# Editing a minibinder against a Campylobacter Knr4/Smi1-like protein

The target is a Knr4/Smi1-like domain-containing protein from Campylobacter.

Target sequence: MIFDELIDALAQNSWQIRRRDEICPPRSEFLGGRFKNLSEDFYRFVCSFEILSDAADAVWFVSARDYASPSADEAEFCYEDFEKDSLECADNDAQRAAVRAFWSECLPFLFSVRGERCFAGILTQGADAGKIVFGAEPIYEDALVIAQNFEEFIALFLAALTDKSAAKYPLSCFV

Starting binder: MSDLERALRRIIRLSERDVEAKVEEVKELMERMGATPRAQERVYAFLRESPGGRPVYQYFRENR

Predicted starting complex, target first:
């Protein structure tokens, strides 16, 4: 399974890893139905760990627990925080609507604050559902398609992780 | 309420003229607590959502 290969590679790169033993809610109902148009592989991935972050805790994958409980008492970084930052900085209602429209279709699943603040997200709706985008400050919503699906993204990420000297922007932001 | 949130609220209630001072107090707090980069993002989110914290949050957003 490609996920086992990824986990082994991350462990060899000093990532902090904790596997999940609990069963996730049905995919069709998870996170208000946002997962219904996404691959079974993506759903299984986010359900497979509790912690998946680099040694410095500056780059991390979002877990099913993080999606379900963004406002816990000892809350970790909320996956909606980049959207909230963009909304705070918007000048008018048209900009706020555009920000909300982008994030309604894009589910971020990987964050980096090691350098520039950036993310990888998966599109959840329309003809582009399942495609992977990359966005970075100062305008996260000006995102670029970087992979056609989650499996392709993981393969690119794994290649970058195993040969960091050859890793290119934007994958180099995460490895 | 966590000790971190209590300390942050105390810092936020300094005078408005002291945004730079509040920024330095927040930086010192995060350093003392050993906040990882991920944990620092939690602090920034707290500042964004707290009344009186927004000028400090905006400083961090603009100057990282």

Every structure and outcome here is a computed prediction, and none has been confirmed by experiment.

## Helix 4 and the target's acidic helix

Q: Is the Y57E design predicted to bind less well than the starting binder, our first reference?

A: No, about as well, so the reference stays. Tyr57, on binder helix 4, hydrogen bonds to target Asp85 and rests against target Glu88. Glutamate makes no lasting contact there. Nearby, binder Arg61 gains a salt bridge to Asp85, while binder Arg48 loses one to target Asp81 but settles against Asp85. The gains and losses may roughly cancel.

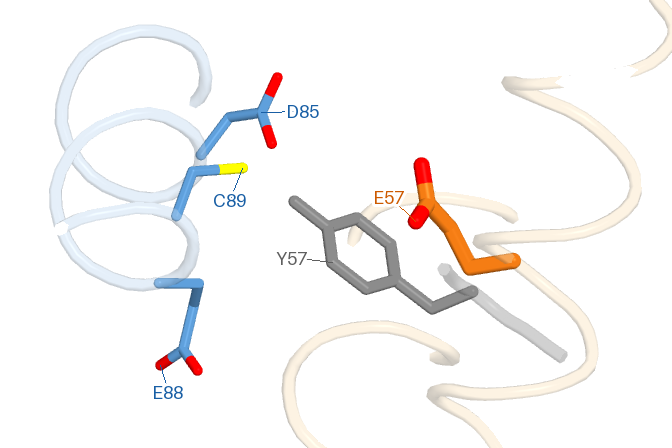
Y57E beside target Asp85, Glu88 and Cys89, with the old side chain gray, the new one orange and target residues blue. The close-ups each come from a single predicted structure, whose polar contacts are dashed; the text counts only contacts that most of the models share.

## Helix 3 and the loop before it

Q: Could you check whether R38M gives the target a stronger partner than the reference?

A: No, it gives a weaker predicted partner. Arg38, on binder helix 3, forms salt bridges with target Asp57 and Asp66, lies against target Trp60, and shares a backbone hydrogen bond with Asp57. The methionine design cannot be placed reliably. Methionine is long but uncharged, which suggests that length alone is insufficient at this acidic site.

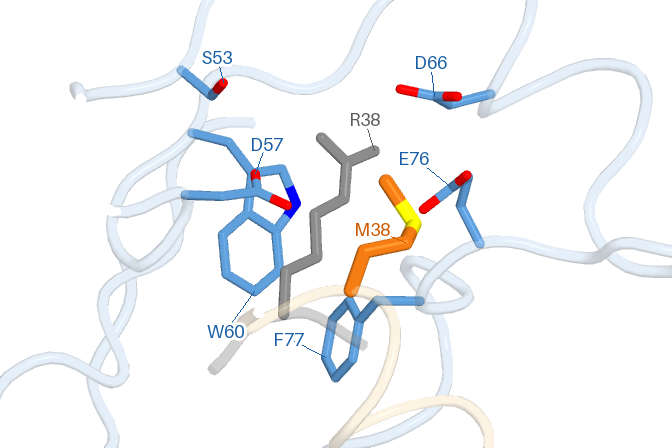
R38M laid onto the reference pose, near target Asp57, Trp60 and Asp66.

Q: Suppose someone swaps in R48E. Is that an upgrade for binding?

A: No, a predicted downgrade. Binder Arg48 reaches from helix 3 to pair with target Asp81 and Asp85, despite sitting close to target Lys84. With glutamate, the binding arrangement becomes uncertain. Repulsion from the two aspartates probably outweighs any attraction to the lysine.

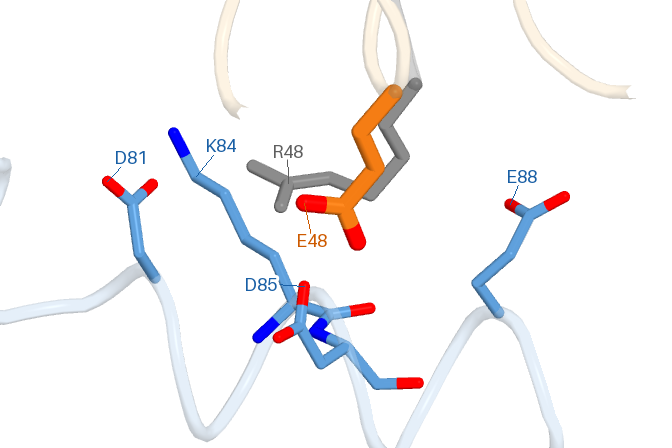
R48E overlaid on the reference pose, with target Asp81, Lys84, Asp85 and Glu88.

Q: Would ordering T36V+E49D give me a better binder than I have now?

A: No, it is expected to be worse. In the reference, binder loop residue Thr36 hydrogen bonds to target Asp57, and binder Glu49 pairs with target Lys84. Valine removes the hydroxyl and aspartate shortens the acid's reach. No dependable complex emerges, and either edit could be responsible.

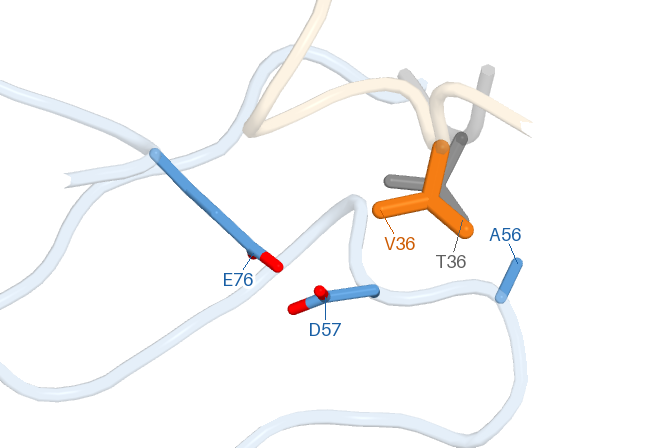
T36V beside target Ala56, Asp57 and Glu76.

Q: Claim: the R38I+E41M design and the reference bind about equally. True or false?

A: False; the design is predicted to bind worse. It gives up the charge of binder Arg38 and that of binder Glu41, a helix 3 residue that touches target Phe77 and Val113 and forms a salt bridge with target Arg117. Its placement is unresolved, and this design cannot separate the two edits.

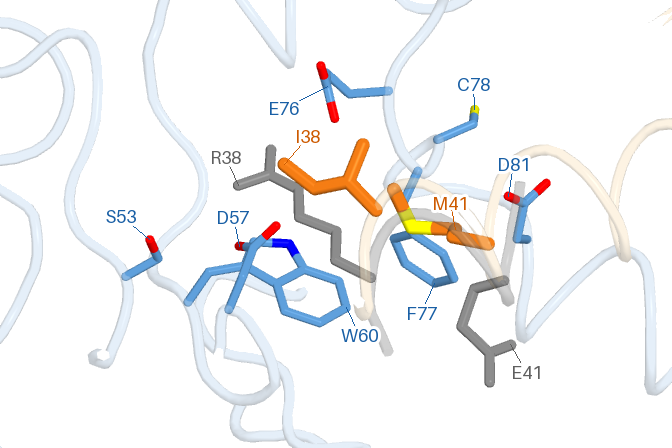
R38I+E41M laid onto the reference pose, near target Asp57, Trp60 and Phe77.

Q: Assess whether E41S damages binding to the target.

A: It does; predicted binding suffers, and no clear binding mode remains. Serine is probably too short to cover target Phe77 and Val113 as binder Glu41 does, and it cannot form the salt bridge to target Arg117.

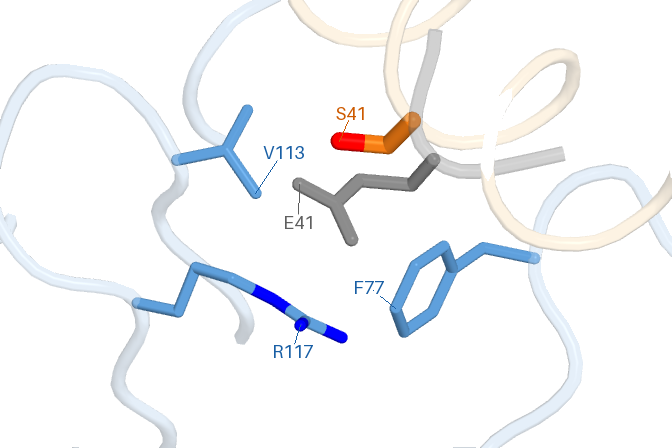
E41S with target Phe77, Val113 and Arg117.

## Across helices 3 and 4

Q: Does the Y57W design bind the target less well than the reference?

A: No, it is predicted to bind far better and becomes the reference. Binder Trp57 loses tyrosine's hydrogen bond but lies across target Asp85, Glu88 and Cys89. Binder Arg54 also gains contact with Glu88, including a hydrogen bond to its backbone. The larger ring probably covers this helix more fully: even acidic residues have carbon atoms to pack against. Since glutamate and tyrosine fare alike here, the lost hydrogen bond seems to matter little.

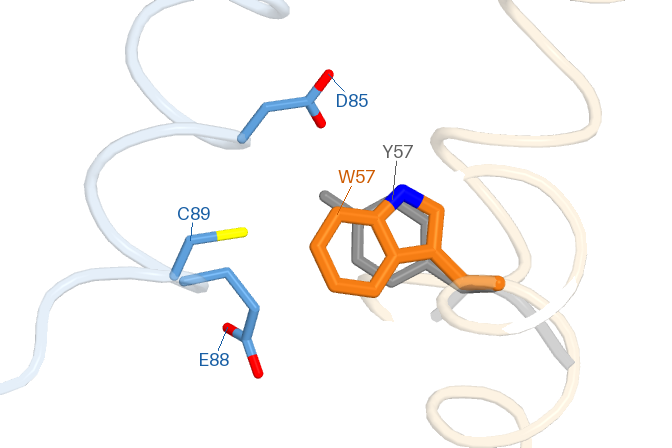
Y57W beside target Asp85, Glu88 and Cys89.

Q: Could you check whether R38L+E41D+R64I makes a stronger partner?

A: No, a far weaker one in the prediction, with no trustworthy placement. Leucine removes the charge of binder Arg38 beside target Asp57. Aspartate shortens the side chain that reaches target Phe77, Val113 and Arg117, and isoleucine replaces the binder's terminal Arg64, which leans on Arg117. Each edit's share of the loss is unknown.

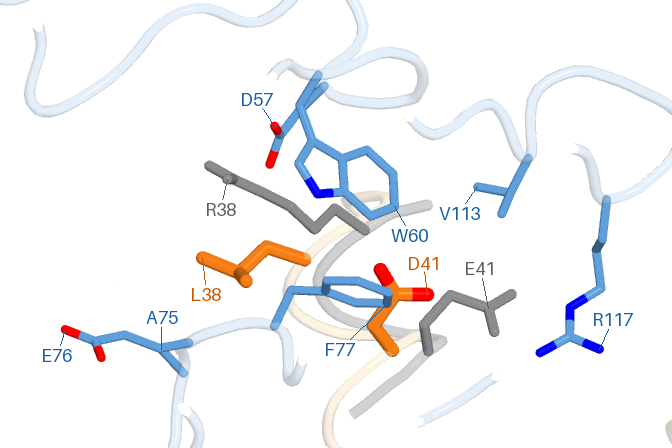
R38L+E41D overlaid on the reference pose, with target Asp57, Trp60, Val113 and Arg117.

Q: Suppose someone swaps in E49D+R54K. Is that an upgrade?

A: Yes, a predicted upgrade, and both edits join Y57W in the reference. Binder Glu49 pairs with target Lys84 but sits near the like charge of target Asp81; the shorter Asp49 engages neither. On helix 4, binder Lys54 keeps the salt bridge and packing with target Glu88 but loses the backbone hydrogen bond. Binder Arg48 gains packing against target Asp85. Reduced repulsion may help, though neither edit is tested alone. E49D is tolerated here, which casts suspicion on T36V in the earlier pair.

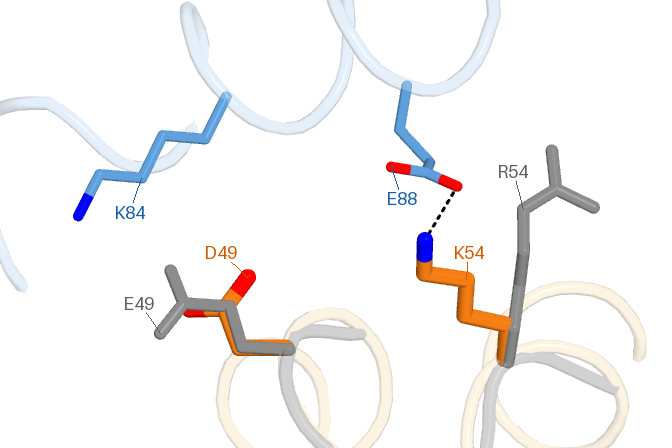
E49D+R54K with target Lys84 and Glu88.

Q: Would ordering R38D+K54F+W57Y give me a better binder?

A: No, it is expected to be far worse, and the complex is poorly defined. Binder Asp38 would face the target's acidic Asp57, Asp66 and Glu76, all paired with arginine in the reference. Phenylalanine cannot keep the salt bridge to target Glu88, and tyrosine undoes the favorable tryptophan edit. All three plausibly contribute.

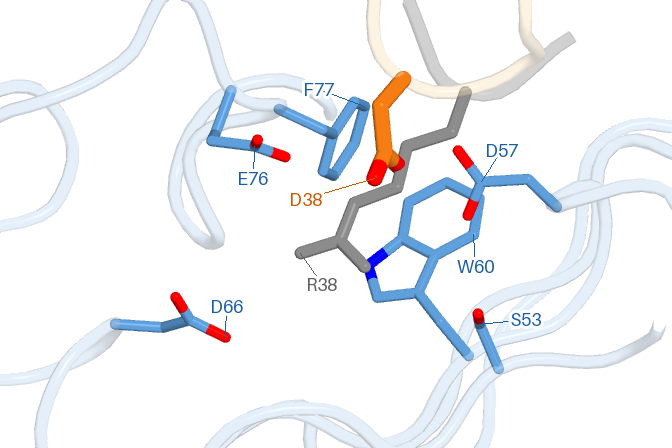
R38D laid onto the reference pose, near target Asp57, Trp60, Asp66 and Glu76.

Q: Claim: R42Y+R48A binds about as well as the reference. True or false?

A: False; modelled binding is far worse. On helix 3, binder Tyr42 still touches target Ala75 and Glu76 but lacks arginine's salt bridge to target Asp81. Binder Ala48 loses the whole network with target Asp81, Lys84, Asp85 and Glu88, and binder Arg38 loses its bridge to target Asp57. New bridges from binder Asp49 to Lys84 and binder Arg61 to Asp85 do not compensate. Losing Arg48 looks costliest, although that edit is not isolated.

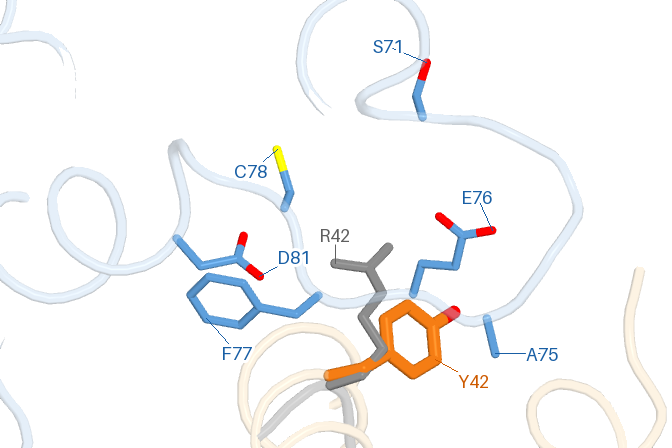
R42Y beside target Ala75, Glu76 and Asp81.

Q: Assess whether D3E+A39Q+E41M damages binding.

A: It doesn't; predicted binding improves, and all three edits enter the reference. Binder position 3, on helix 1, has no stable contact before or after. On helix 3, binder Gln39 just grazes target Asp57, where alanine has no lasting contact. Binder Met41 stays against target Val113 and Arg117, giving up the salt bridge and the contact with target Phe77.

The contacts do not clearly explain the gain, and no single edit can be credited. Still, methionine is tolerated where serine is not, suggesting that reach matters more than charge at position 41. That also makes R38I the likelier problem in R38I+E41M.

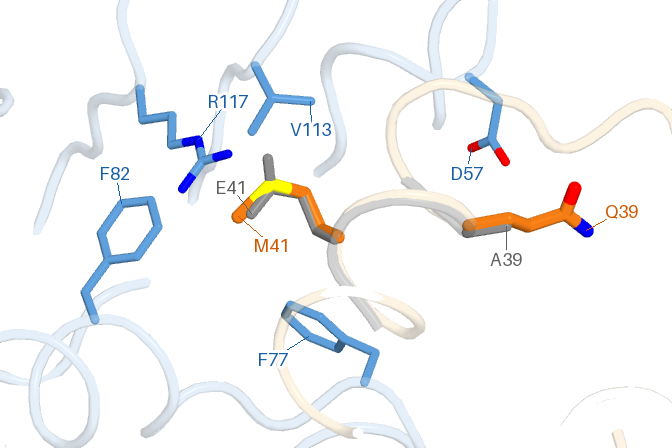
A39Q+E41M with target Asp57, Phe77, Val113 and Arg117.

## The binder's interface arginines

Q: Does the R38G design bind less well than the reference?

A: Yes, far less well by prediction, with no settled position on the target. Glycine could in principle keep the backbone hydrogen bond to target Asp57, but it has no side chain to cover target Trp60 or pair with Asp57 and Asp66. It may also loosen binder helix 3.

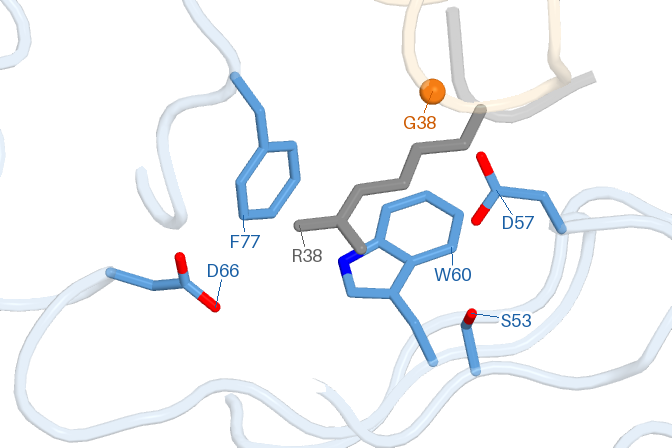
R38G overlaid on the reference pose, near target Asp57, Trp60 and Asp66.

Q: Could you check whether R38Y gives the target a stronger partner?

A: No, the computed result is a far weaker one that cannot be positioned with confidence. An aromatic ring might lie against target Trp60, but it cannot replace arginine's salt bridges to target Asp57 and Asp66. Bulk appears to be no substitute for positive charge.

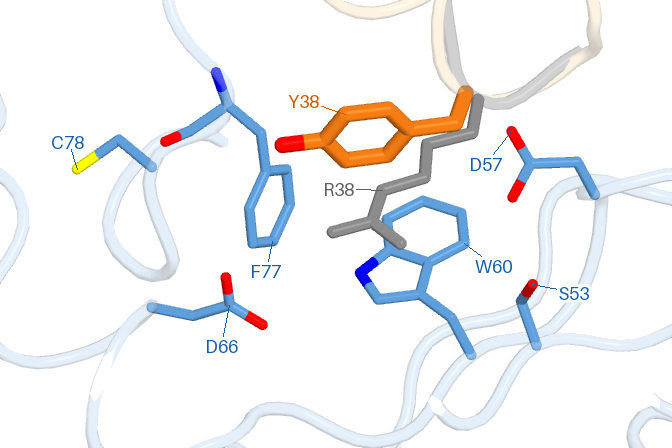
R38Y laid onto the reference pose, with target Asp57, Trp60, Asp66 and Phe77.

Q: Suppose someone swaps in R48I+R61L. Is that an upgrade?

A: No, a large predicted downgrade. Binder Ile48 still sits against target Lys84, Asp85 and Glu88, but the salt bridges to Asp81 and Asp85 and the hydrogen bond to the Asp81 backbone are gone. On helix 4, binder Leu61 only brushes target Cys89, where arginine makes fuller contact. Binder Ala45 gains contact with Asp81 and binder Asp49 pairs with Lys84, without rescuing the design. Packing alone seems insufficient at position 48, though R61L may share the blame.

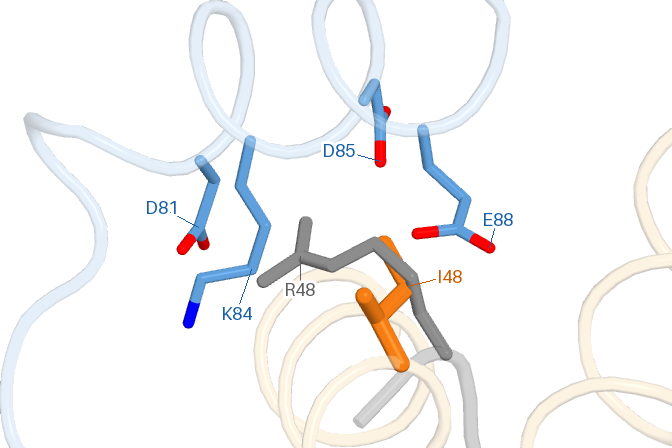
R48I beside target Asp81, Lys84, Asp85 and Glu88.

Q: Would ordering R38L+R42W+R64E give me a better binder?

A: No, a far worse one is predicted, and its bound arrangement is unclear. Leucine again removes the salt bridges of binder Arg38. Tryptophan adds bulk where binder Arg42 only skims target Ala75 and Glu76, and binder Glu64 reverses a charge that pairs with target Glu137. The single edits at position 38 suggest that losing its arginine could be enough.

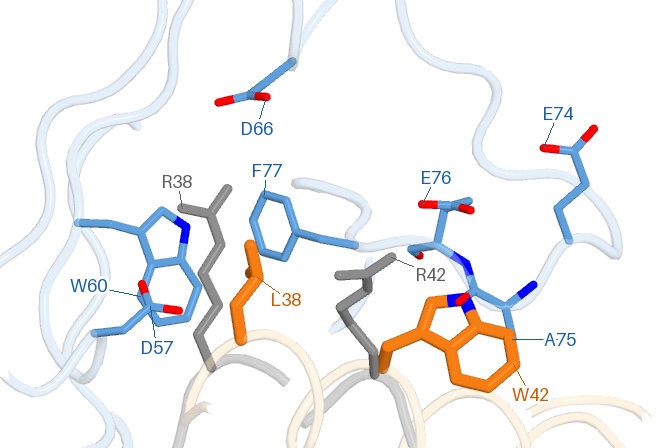
R38L+R42W overlaid on the reference pose, near target Asp57, Trp60, Ala75 and Glu76.

## The whole interface

The best design is D3E+A39Q+E41M+E49D+R54K+Y57W. It is predicted to bind far better than the start, with a confidently modelled interface.

Final sequence: MSELERALRRIIRLSERDVEAKVEEVKELMERMGATPRQQMRVYAFLRDSPGGKPVWQYFRENR

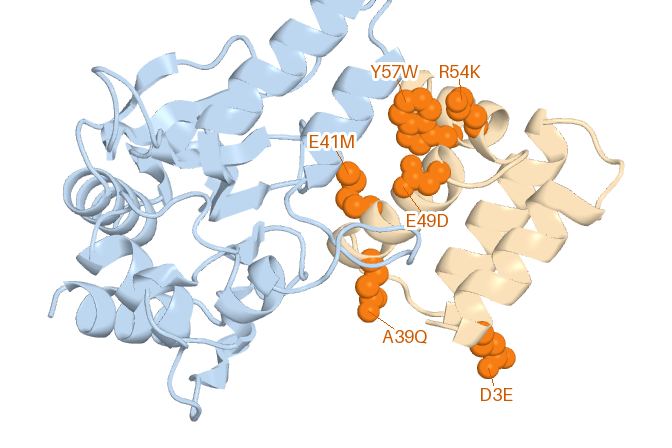
The final complex, with the target pale blue, the binder pale orange and side chains that differ from the start as orange spheres.

The predictions favor a binder that meets this target's two acidic patches with arginines. Binder Arg38 pairs with target Asp57 and Asp66 beside Trp60, and binder Arg48 pairs with target Asp81 and Asp85. Every design that replaces either fares worse, although lysine is untested at both.

On binder helix 4, they favor a broad tryptophan ring at position 57 against target Asp85 and Glu88, the one gain traceable to a single edit. A positive side chain at binder position 54 complements Glu88. Binder position 41 appears to need a long side chain, methionine or glutamate, to reach target Val113 and Arg117. More tentatively, the predictions favor keeping binder Thr36 for its hydrogen bond to target Asp57, while the salt bridge from binder position 49 seems dispensable.

They argue against neutral or acidic residues at binder positions 38 and 48, short side chains at 41, and trading the two arginines' salt bridges for hydrophobic contact alone.